# Designing a small binder for a Bacillaceae superoxide dismutase

How does a small helical protein hold on to a surface that is both oily and polar? Our site, on a superoxide dismutase from Bacillaceae, mixes aromatic rings, methionine and proline with histidines, asparagines and aspartates. A binder has to cover the nonpolar groups without leaving the polar ones short of partners. Every structure and binding effect we discuss is computed, and none has been measured.

Here is the target: MKHWLREQAFHGSGHYLHTIFWFNMTPDSQKRPSGEILNQIETDFGSWQSFKTLFTETAKSVEGDGWAVLLWSPRSGKLVVQSFEKHQLFQLADTIPLLVLDVWEHAYYLQHQNDRTAYINNWWNVVNWKNVNNRLKQAKTVKWDLY

And here is our starting binder, 81 residues in three helices: MTAYEIRKILIKLLVLFKRKGGKKKKLKKAWEKLQDSIEKIEEKAYEENDGEIDEEKFEKELEKVEKKALKEMLKKLKKEQ

Modelled complex:
């Protein structure tokens, strides 16, 4: 079990993030979050709109293949928005991904900034906020004993 | 077609089907099949390697599932036209 979690954080990030990515989307989506995830977003980012702008700008700024992610930090008790690049081995051990967006760099598709912007805008319309909210609730049950 | 092109088209189809209210039930069923297939390949990947994931094999299986989902959704769209 212990080495399994370590291997998942180091070598399994690709399968983990892709699985979350697909479960973060639904045909039954709402345009806006509600419930605990919205309350947490408002607390940590000021407003839904400020969060949406930050996440969108983060996704647009990724160079090469990568991810924009919304993470829960059990240690700080806060949400964090971050980018990951595939060649960067970010530590996911102390944070739990809630919402992930696969952004990639392919020369003939990603050289047009409008294409990435349209992709992100389409994706916002299909986010499964119930899934994200459930992930937050589960993430908050993680007890992080400092020692 | 690359995995990224497939994912982009799948998201566009999802948006399109969300807007077409009366076809939403068929889209939801196809999307759930995609998600179920992903769960199955993940479970299989954990079982095969005693819990150590072969990321290259997983990515290959994921691409197959994504391609199948694309074909299925395009077929449903064409039938509804």
């Amino acid at each position: 079990m212990k080495h399994w979690l370590r291997e998942q954080a180091f070598h399994g990030s690709g399968h983990y993030l892709h699985t979350i990515f697909w479960f973060n989307m639904t045909p039954d989506s709402q345009k806006r979050p509600s419930g605990e995830i919205l309350n947490q977003i408002e607390t940590d980012f000021g407003s839904w709109q400020s969060f949406k702008t930050l996440f969108t700008e983060t996704a647009k700024s990724v160079e090469g293949d990568g991810w924009a992610v919304l993470l829960w930090s059990p240690r700080s008790g806060k949400l964090v928005v971050q980018s990951f690049e595939k060649h960067q081995l970010f530590q996911l051990a102390d944070t739990i991904p809630l919402l992930v967006l696969d952004v990639w760099e392919h020369a003939y598709y990603l050289q047009h900034q409008n294409d990435r912007t349209a992709y992100i805008n389409n994706w916002w319309n299909v986010v499964n906020w119930k899934n994200v909210n459930n992930r937050l609730k589960q993430a908050k049950t993680v007890k992080w004993d400092l020692y | 077609m690359t995995a990224y092109e497939i994912r982009k088209i799948l998201i566009k189809l999802l948006v399109l089907f969300k807007r077409k209210g009366g076809k939403k039930k068929k889209l939801k069923k196809a999307w759930e099949k995609l998600q179920d297939s992903i769960e199955k390949i993940e479970e299989k990947a954990y079982e095969e390697n005693d819990g150590e994931i072969d990321e290259e094999k997983f990515e290959k299986e994921l691409e197959k599932v994504e391609k199948k989902a694309l074909k299925e959704m395009l077929k449903k769209l064409k039938k509804e036209q």

A script chooses the substitutions. Each candidate is built from, and compared with, the best design so far, which we call the parent sequence. Substituted residues always belong to the binder, and the residues they touch belong to the target.

## Serine in place of Thr2, proline in place of Tyr4

We begin at the start of the binder's first helix. Thr2 has no steady partner, while Tyr4 rests against the target's Trp104 and His106.

Predicted affinity is about unchanged, so the parent sequence stays. Serine is likewise unpartnered, and proline keeps only the Trp104 contact, suggesting that the tyrosine ring is dispensable.

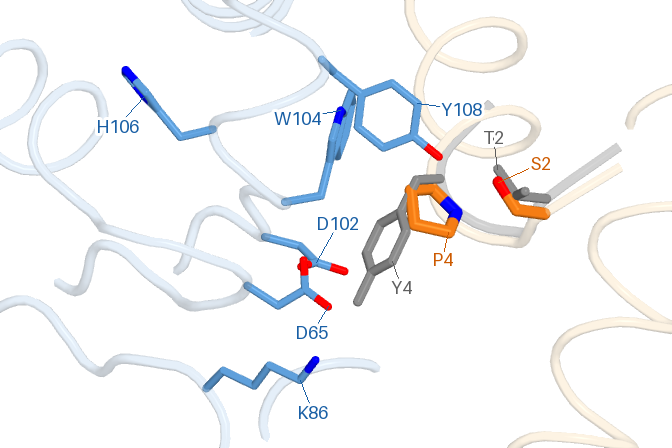
Proline in place of Tyr4 and serine in place of Thr2, with target Trp104 and His106; in close-ups, old side chains are gray, new ones orange and target residues blue. In every panel, a dashed line is a polar contact in that particular model; a bond that most other predictions lack is treated as absent in the text.

## Leucine in place of Glu5, proline in place of Glu59

Glu5 makes no lasting contact, and Glu59, in the third helix, only grazes the target's His18.

This pair is expected to hurt, and we drop it. Leucine finds no partner, and proline meets His15 in a shifted pose. Proline lacks the backbone NH that a helix needs, so it may distort this one.

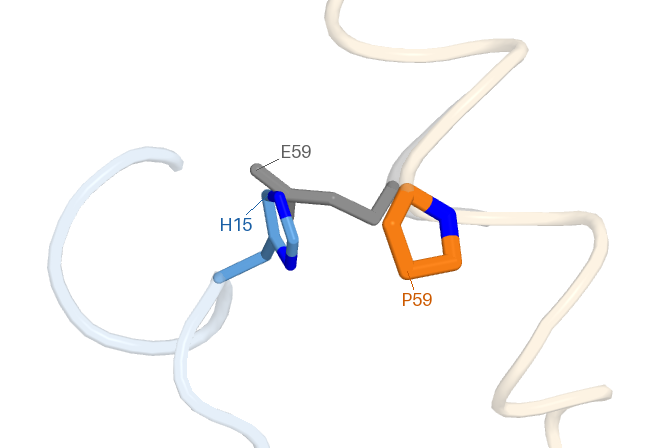
Proline in place of Glu59 near target His15, with the old binder laid onto the new pose.

## Tryptophan in place of Lys28, methionine in place of Trp31

In the second helix, Lys28 touches the target's Pro27 and forms a salt bridge with Asp28. Trp31 lies against Trp22, Met25 and Pro27, and hydrogen-bonds to the Met25 backbone.

Predicted affinity is far lower, with no reliable pose to inspect. The candidate gives up a charge pair and a broad, hydrogen-bonding ring, and either loss could be responsible. We keep the parent sequence.

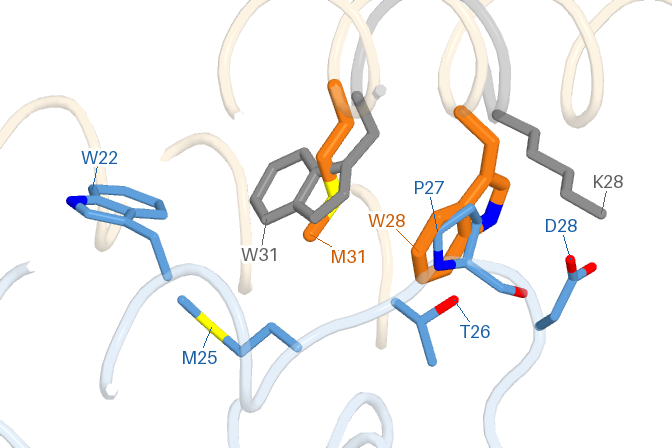
Tryptophan in place of Lys28 and methionine in place of Trp31, laid onto the earlier pose beside target Trp22, Met25, Pro27 and Asp28.

## Alanine in place of Lys8, leucine in place of Trp31 and Ile53, aspartate in place of Glu66

Besides Trp31's contacts, we have Lys8 against the target's Trp104 and Tyr119, Ile53 against His15, and Glu66 hydrogen-bonded to Trp22.

These substitutions are expected to hurt badly and are discarded. Again, the binder cannot be placed with confidence. Both candidates lacking Trp31 behave this way, which implicates its ring without isolating it.

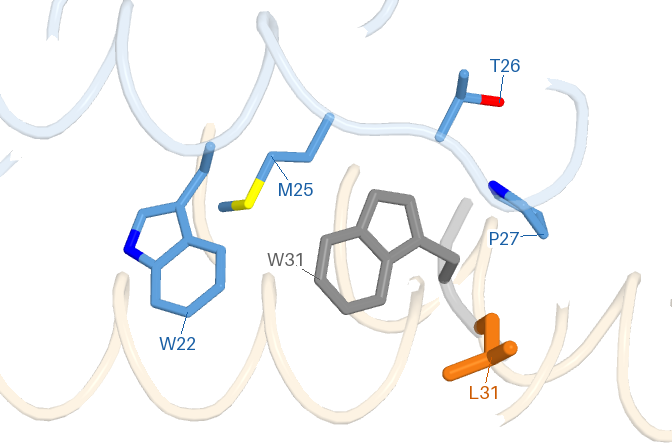
Leucine in place of Trp31, laid onto the earlier pose beside target Trp22, Met25 and Pro27.

## Glutamate in place of Leu34, isoleucine in place of Glu42, phenylalanine in place of Tyr46, aspartate in place of Glu55

Leu34 sits on the target's Trp22. The other three gather around His15, with Tyr46 and Glu55 hydrogen-bonding to it, and Glu55 also reaching His11 and Gly12.

Here predicted affinity is lower, so nothing is kept. Ile42 touches His15 and Thr19, Phe46 moves to Arg6 and Phe10, and Asp55 retains just one bond to His15. Glu34 leaves Trp22, plausibly because a carboxylate makes poor cover for an aromatic face.

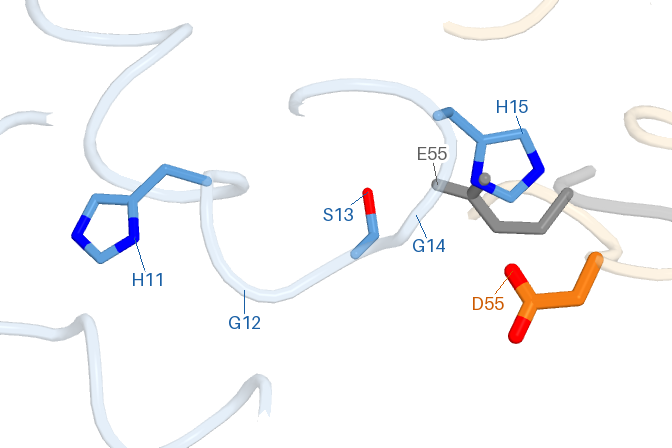
Aspartate in place of Glu55, with target His11, Gly12 and His15.

## Isoleucine in place of Glu55, methionine in place of Phe58

Both original residues meet the target's His15, Glu55 through hydrogen bonds and Phe58 through packing.

The exchange is expected to hurt and is set aside. Methionine still touches His15, but isoleucine has no steady partner. Losing the hydrogen bonds may be costly in this parent sequence.

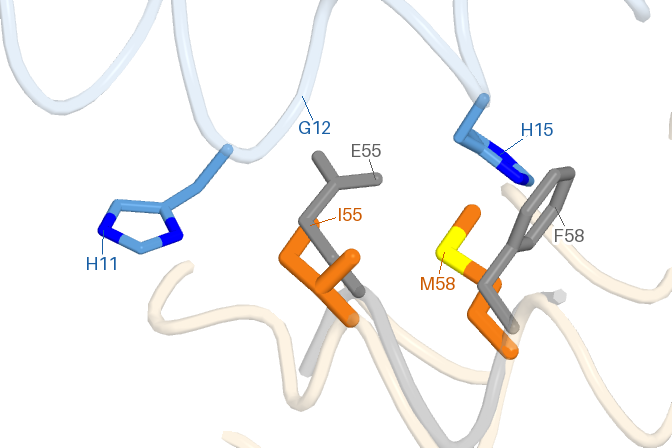
Isoleucine in place of Glu55 and methionine in place of Phe58 near target His15, with the old binder laid onto the new pose.

## Methionine in place of Lys8, isoleucine in place of Tyr46, leucine in place of Glu55, histidine in place of Leu62

Lys8 lies along the target's Trp104 and Tyr119, Tyr46 and Glu55 bond to His15, and Leu62 touches His18.

We get lower predicted affinity and keep the parent sequence. His62 holds the His18 contact, but Met8 and Leu55 only brush the target, and Ile46 loses touch. The thinner interface probably accounts for the decline.

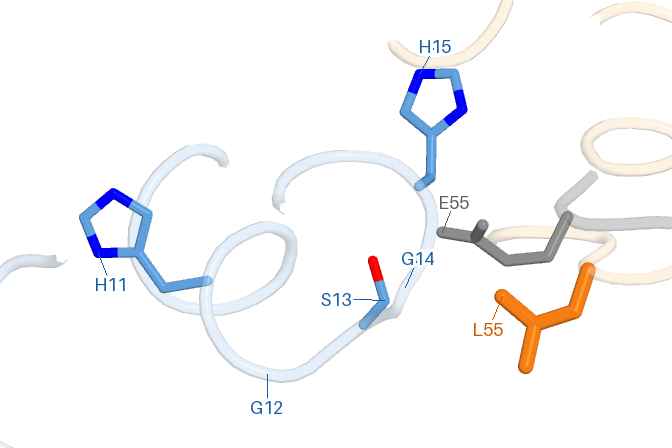
Leucine in place of Glu55, with target Ser13 and His15.

## Isoleucine in place of Glu42 and Glu55

Both glutamates contact the target's His15.

Predicted affinity comes out lower, and neither substitution survives. The pose shifts, putting Ile42 on Thr19 and Ile55 on the target's Phe10. These new contacts apparently fail to repay those lost at His15.

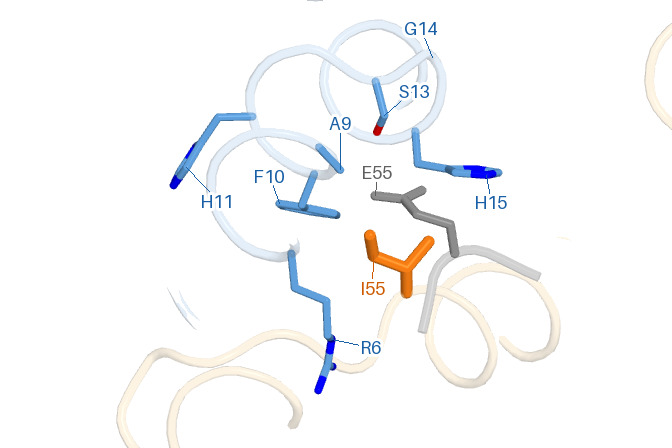
Isoleucine in place of Glu55, with target Phe10 and His15.

## Arginine in place of Lys8, asparagine in place of Glu55

Again we alter the lysine beside the target's Trp104 and Tyr119, and the glutamate bonded to His15.

Predicted affinity holds roughly steady, leaving the parent sequence in place. Arginine keeps Tyr119, while asparagine hydrogen-bonds to Ser13 and His15. Position 55 seems not to need a negative charge.

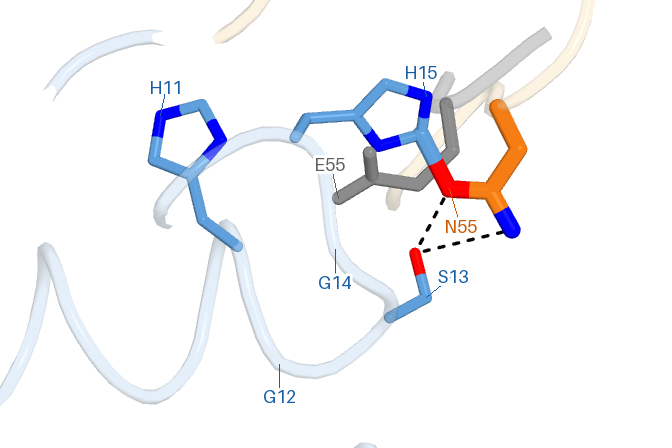
Asparagine in place of Glu55, with target Ser13 and His15.

## Valine in place of Ile11, Ile38 and Leu62, glutamine in place of Glu59

Ile11 nestles among the target's Met25, Tyr119, Asn122 and Trp123, and Ile38 covers Thr19 and Trp22. Leu62 touches His18, which Glu59 merely skims.

Together these are expected to hurt, so we move on without them. Val11 and Val38 keep their partners, Gln59 bonds to His18, and Val62 leaves that histidine. Shortening three side chains at once may loosen the packing.

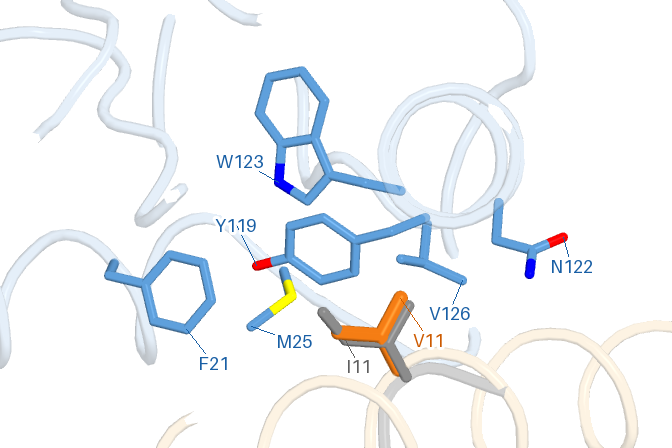
Valine in place of Ile11, with target Met25, Tyr119, Asn122 and Trp123.

## Phenylalanine in place of Leu34, serine in place of Glu59

Leu34 rests on the target's Trp22, while Glu59 hardly reaches His18.

Predicted affinity is higher, and this candidate becomes the parent sequence. Phenylalanine stays on Trp22, serine has no regular partner, and binder Lys24 loses its salt bridge to target Asp28. A broader aromatic face probably covers the tryptophan better, though serine may contribute.

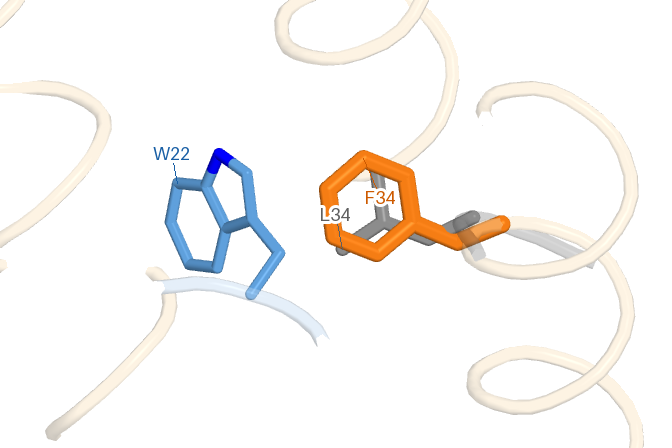
Phenylalanine in place of Leu34, with target Trp22.

## Valine in place of Phe34, glutamine in place of Glu42

Phe34 covers the target's Trp22, and Glu42 now touches both His15 and Thr19.

The pair is expected to hurt and is not retained. Valine still reaches Trp22 but offers less surface, and glutamine keeps only His15. Binder Arg7 also leaves Trp22, so poorer cover of that ring is a plausible cause.

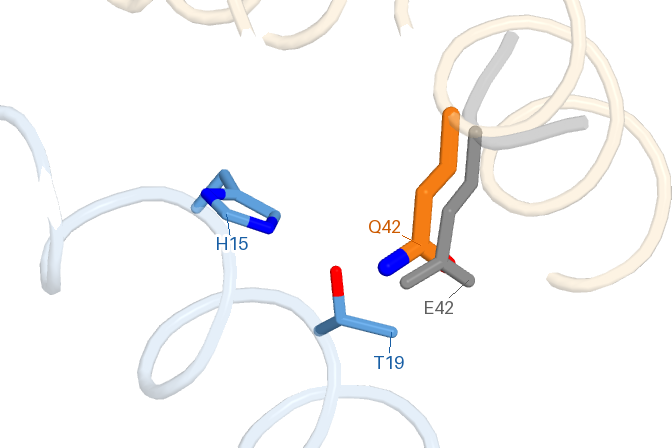
Glutamine in place of Glu42, with target His15 and Thr19.

## Aspartate in place of Tyr4, lysine in place of Arg7

Tyr4 currently bonds to the target's Asp65 and touches Trp104. Arg7 bonds to His18, lies on Trp22 and pairs with Asp102.

There is little change in predicted affinity, and the parent sequence stands. Lysine preserves the Trp22 contact and the salt bridge, which may suffice. Aspartate's approach to the like-charged Asp65 appears tolerable.

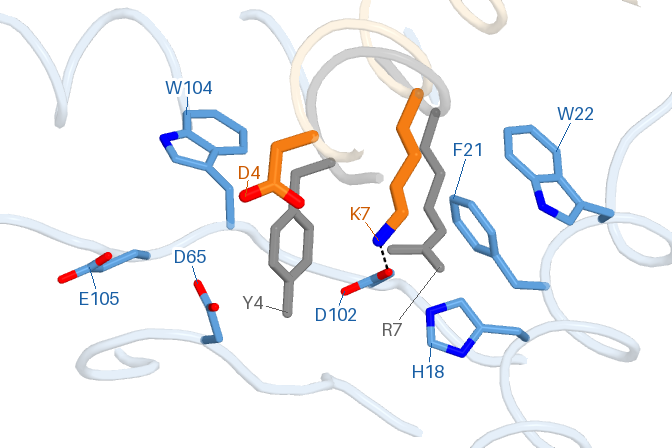
Lysine in place of Arg7 and aspartate in place of Tyr4, with target Trp22, Asp65, Asp102 and Trp104.

## Valine in place of Lys18, tyrosine in place of Leu77

Lys18, in the first helix, hydrogen-bonds to the target's Ser29 and the Asn125 backbone. Leu77 has no steady partner.

These substitutions are expected to help, and both enter the parent sequence. Valine settles against Pro27 and Val126, while tyrosine stays off the target and binder Arg7 loses its Asp102 salt bridge. Nonpolar packing may be worth more here than hydrogen bonds that compete with water, although valine is not tested alone.

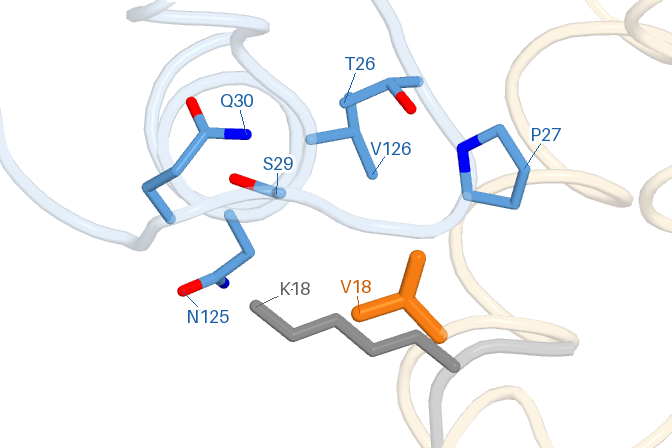
Valine in place of Lys18, with target Pro27, Ser29, Asn125 and Val126.

## Proline in place of Ala3, isoleucine in place of Val15 and Glu55, leucine in place of Glu80

Ala3 and Glu80 have no lasting contacts. Val15 touches the target's Asn122, and Glu55 now simply leans on His15.

Predicted affinity is much the same, so we retain the parent sequence. Ile15 stays on Asn122, and Ile55 meets Ser13. Isoleucine at 55 may be tolerated this time because the glutamate has no hydrogen bonds left to lose.

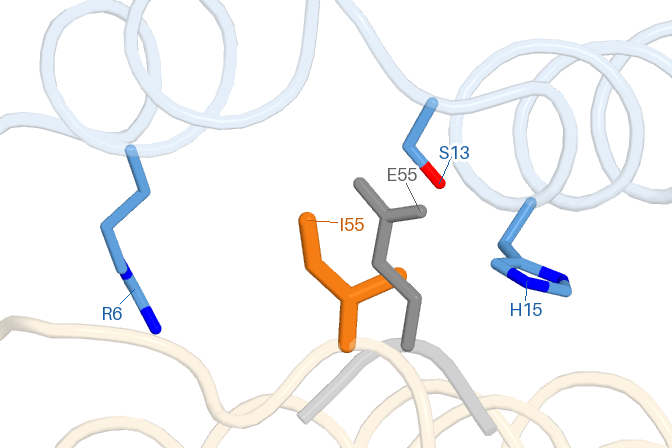
Isoleucine in place of Glu55, with target Ser13 and His15.

## Glutamate in place of Arg7, leucine in place of Phe34

Arg7 bonds to the target's His18, and both residues lie against Trp22.

Lower predicted affinity rules this candidate out. Those contacts persist, but glutamate brings a negative charge close to Asp102, and leucine undoes the aromatic substitution. Repulsion, reduced cover or both could explain the result.

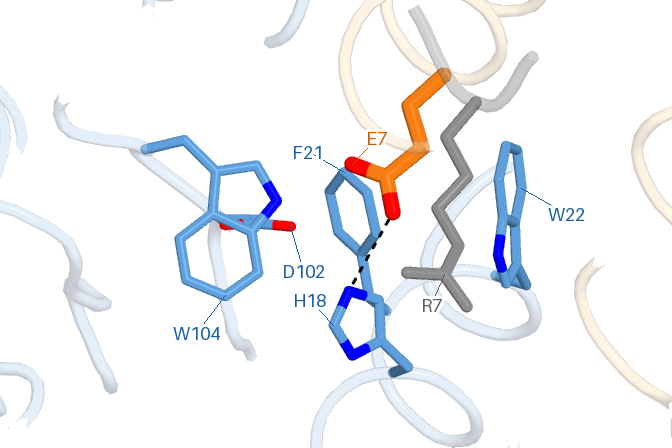
Glutamate in place of Arg7, with target His18, Trp22 and Asp102.

## Glutamine in place of Leu14, tyrosine in place of Lys28

Leu14 fits among the target's Met25, Thr26, Pro27 and Val126. Lys28 touches Pro27 and pairs with Asp28.

Predicted affinity is much lower, no trustworthy pose emerges, and we discard both. A polar amide probably suits this oily patch poorly, but the salt bridge is also gone, and both candidates replacing Lys28 fare badly.

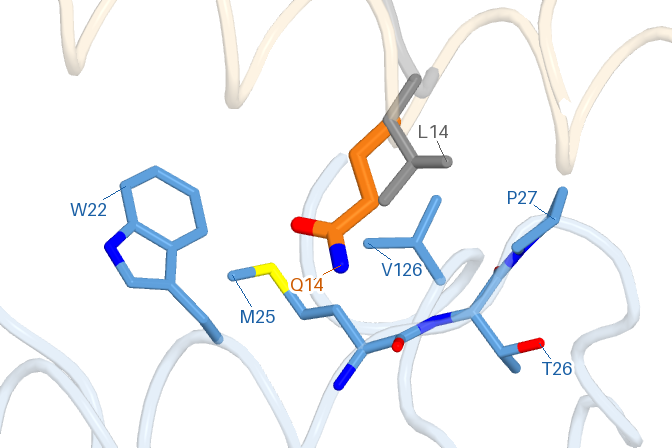
Glutamine in place of Leu14, laid onto the earlier pose beside target Met25, Thr26, Pro27 and Val126.

## Phenylalanine in place of Leu10, isoleucine in place of Leu14

Leu10 touches the target's Trp22, and Leu14 occupies the patch between Met25 and Val126.

Predicted affinity scarcely moves, and the parent sequence remains. In a shifted pose, phenylalanine spreads over Phe21, Trp22, Met25 and Tyr119, while isoleucine meets Tyr119, Asn122 and Val126. Binder Arg7 loses His18, so gains and losses may cancel.

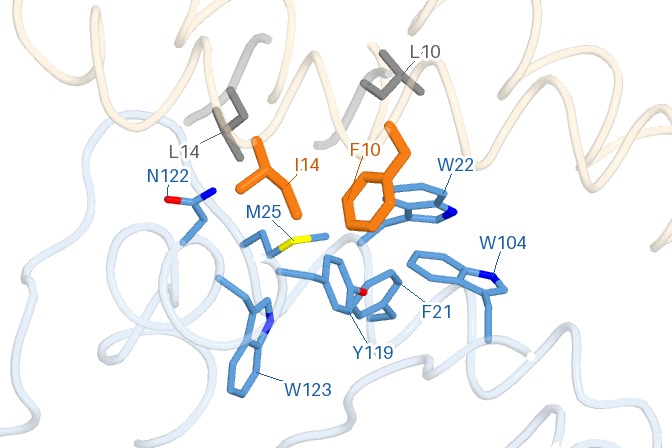
Phenylalanine in place of Leu10 and isoleucine in place of Leu14, with target Phe21, Trp22, Met25, Tyr119 and Asn122.

## Proline in place of Tyr4, alanine in place of Ile11, isoleucine in place of Val15, arginine in place of Lys33

Tyr4 touches the target's Trp104, and Ile11 now contacts Phe21, Trp22, Met25 and Tyr119. Val15 reaches only Asn122, and Lys33 has no steady partner.

Predicted affinity is higher, and all four are kept. Proline just grazes Trp104, arginine remains unpartnered, and alanine retains Phe21 and Trp22. Ile15 now reaches Tyr119, Asn122, Trp123 and Val126, while binder Lys12 and Arg19 gain contacts.

Recall that isoleucine at 15 brings no evident gain alongside Ile11, and that valine at 11, alongside Val15, belongs to a poorer candidate. Perhaps a small residue at 11 and a larger one at 15 work together to seat the helix.

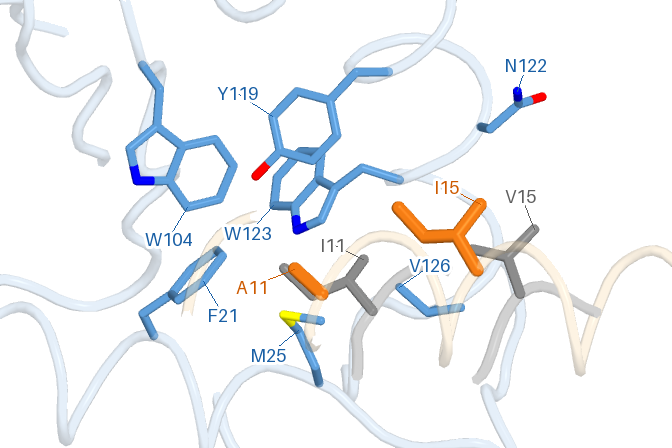
Alanine in place of Ile11 and isoleucine in place of Val15, with target Phe21, Tyr119, Asn122, Trp123 and Val126.

## The resulting binder

That candidate is our best overall, with a confidently modelled interface and far higher predicted affinity than the start. It carries Pro4, Ala11, Ile15, Val18, Arg33, Phe34, Ser59 and Tyr77.

Its sequence is: MTAPEIRKILAKLLILFVRKGGKKKKLKKAWERFQDSIEKIEEKAYEENDGEIDEEKFSKELEKVEKKALKEMLKKYKKEQ

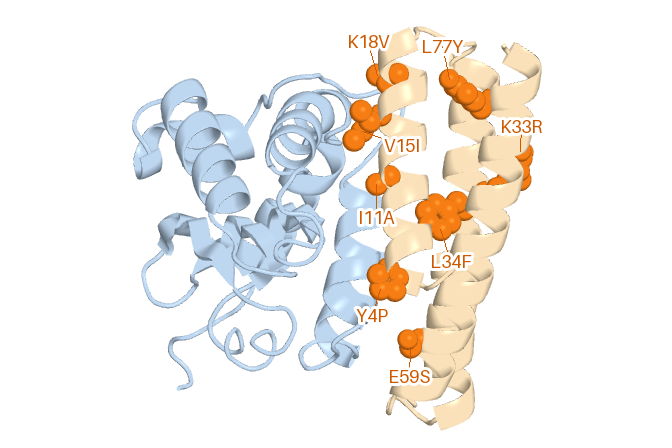
The final complex, with the target pale blue, the binder pale orange and side chains that differ from the start as orange spheres.

## What this target wants

Remembering that these substitutions always come in groups, the predictions favor generous cover for the target's Trp22: binder Trp31 and Phe34, supported by Leu10, Ile38 and a hydrogen bond from Glu66. They also favor nonpolar side chains at binder positions 14, 15 and 18 around the target's Val126, with a small alanine at 11 accompanying isoleucine at 15.

At the edges, the predictions favor a positive binder residue at 7 and lysine at 28, opposite the target's Asp28. Binder position 55 seems to prefer a polar side chain while it hydrogen-bonds to target His15, and position 4 is forgiving.

On the binder, they argue against shrinking Trp31 or Phe34, making position 14 polar, placing a negative charge at 7 or 34, and putting proline within the third helix.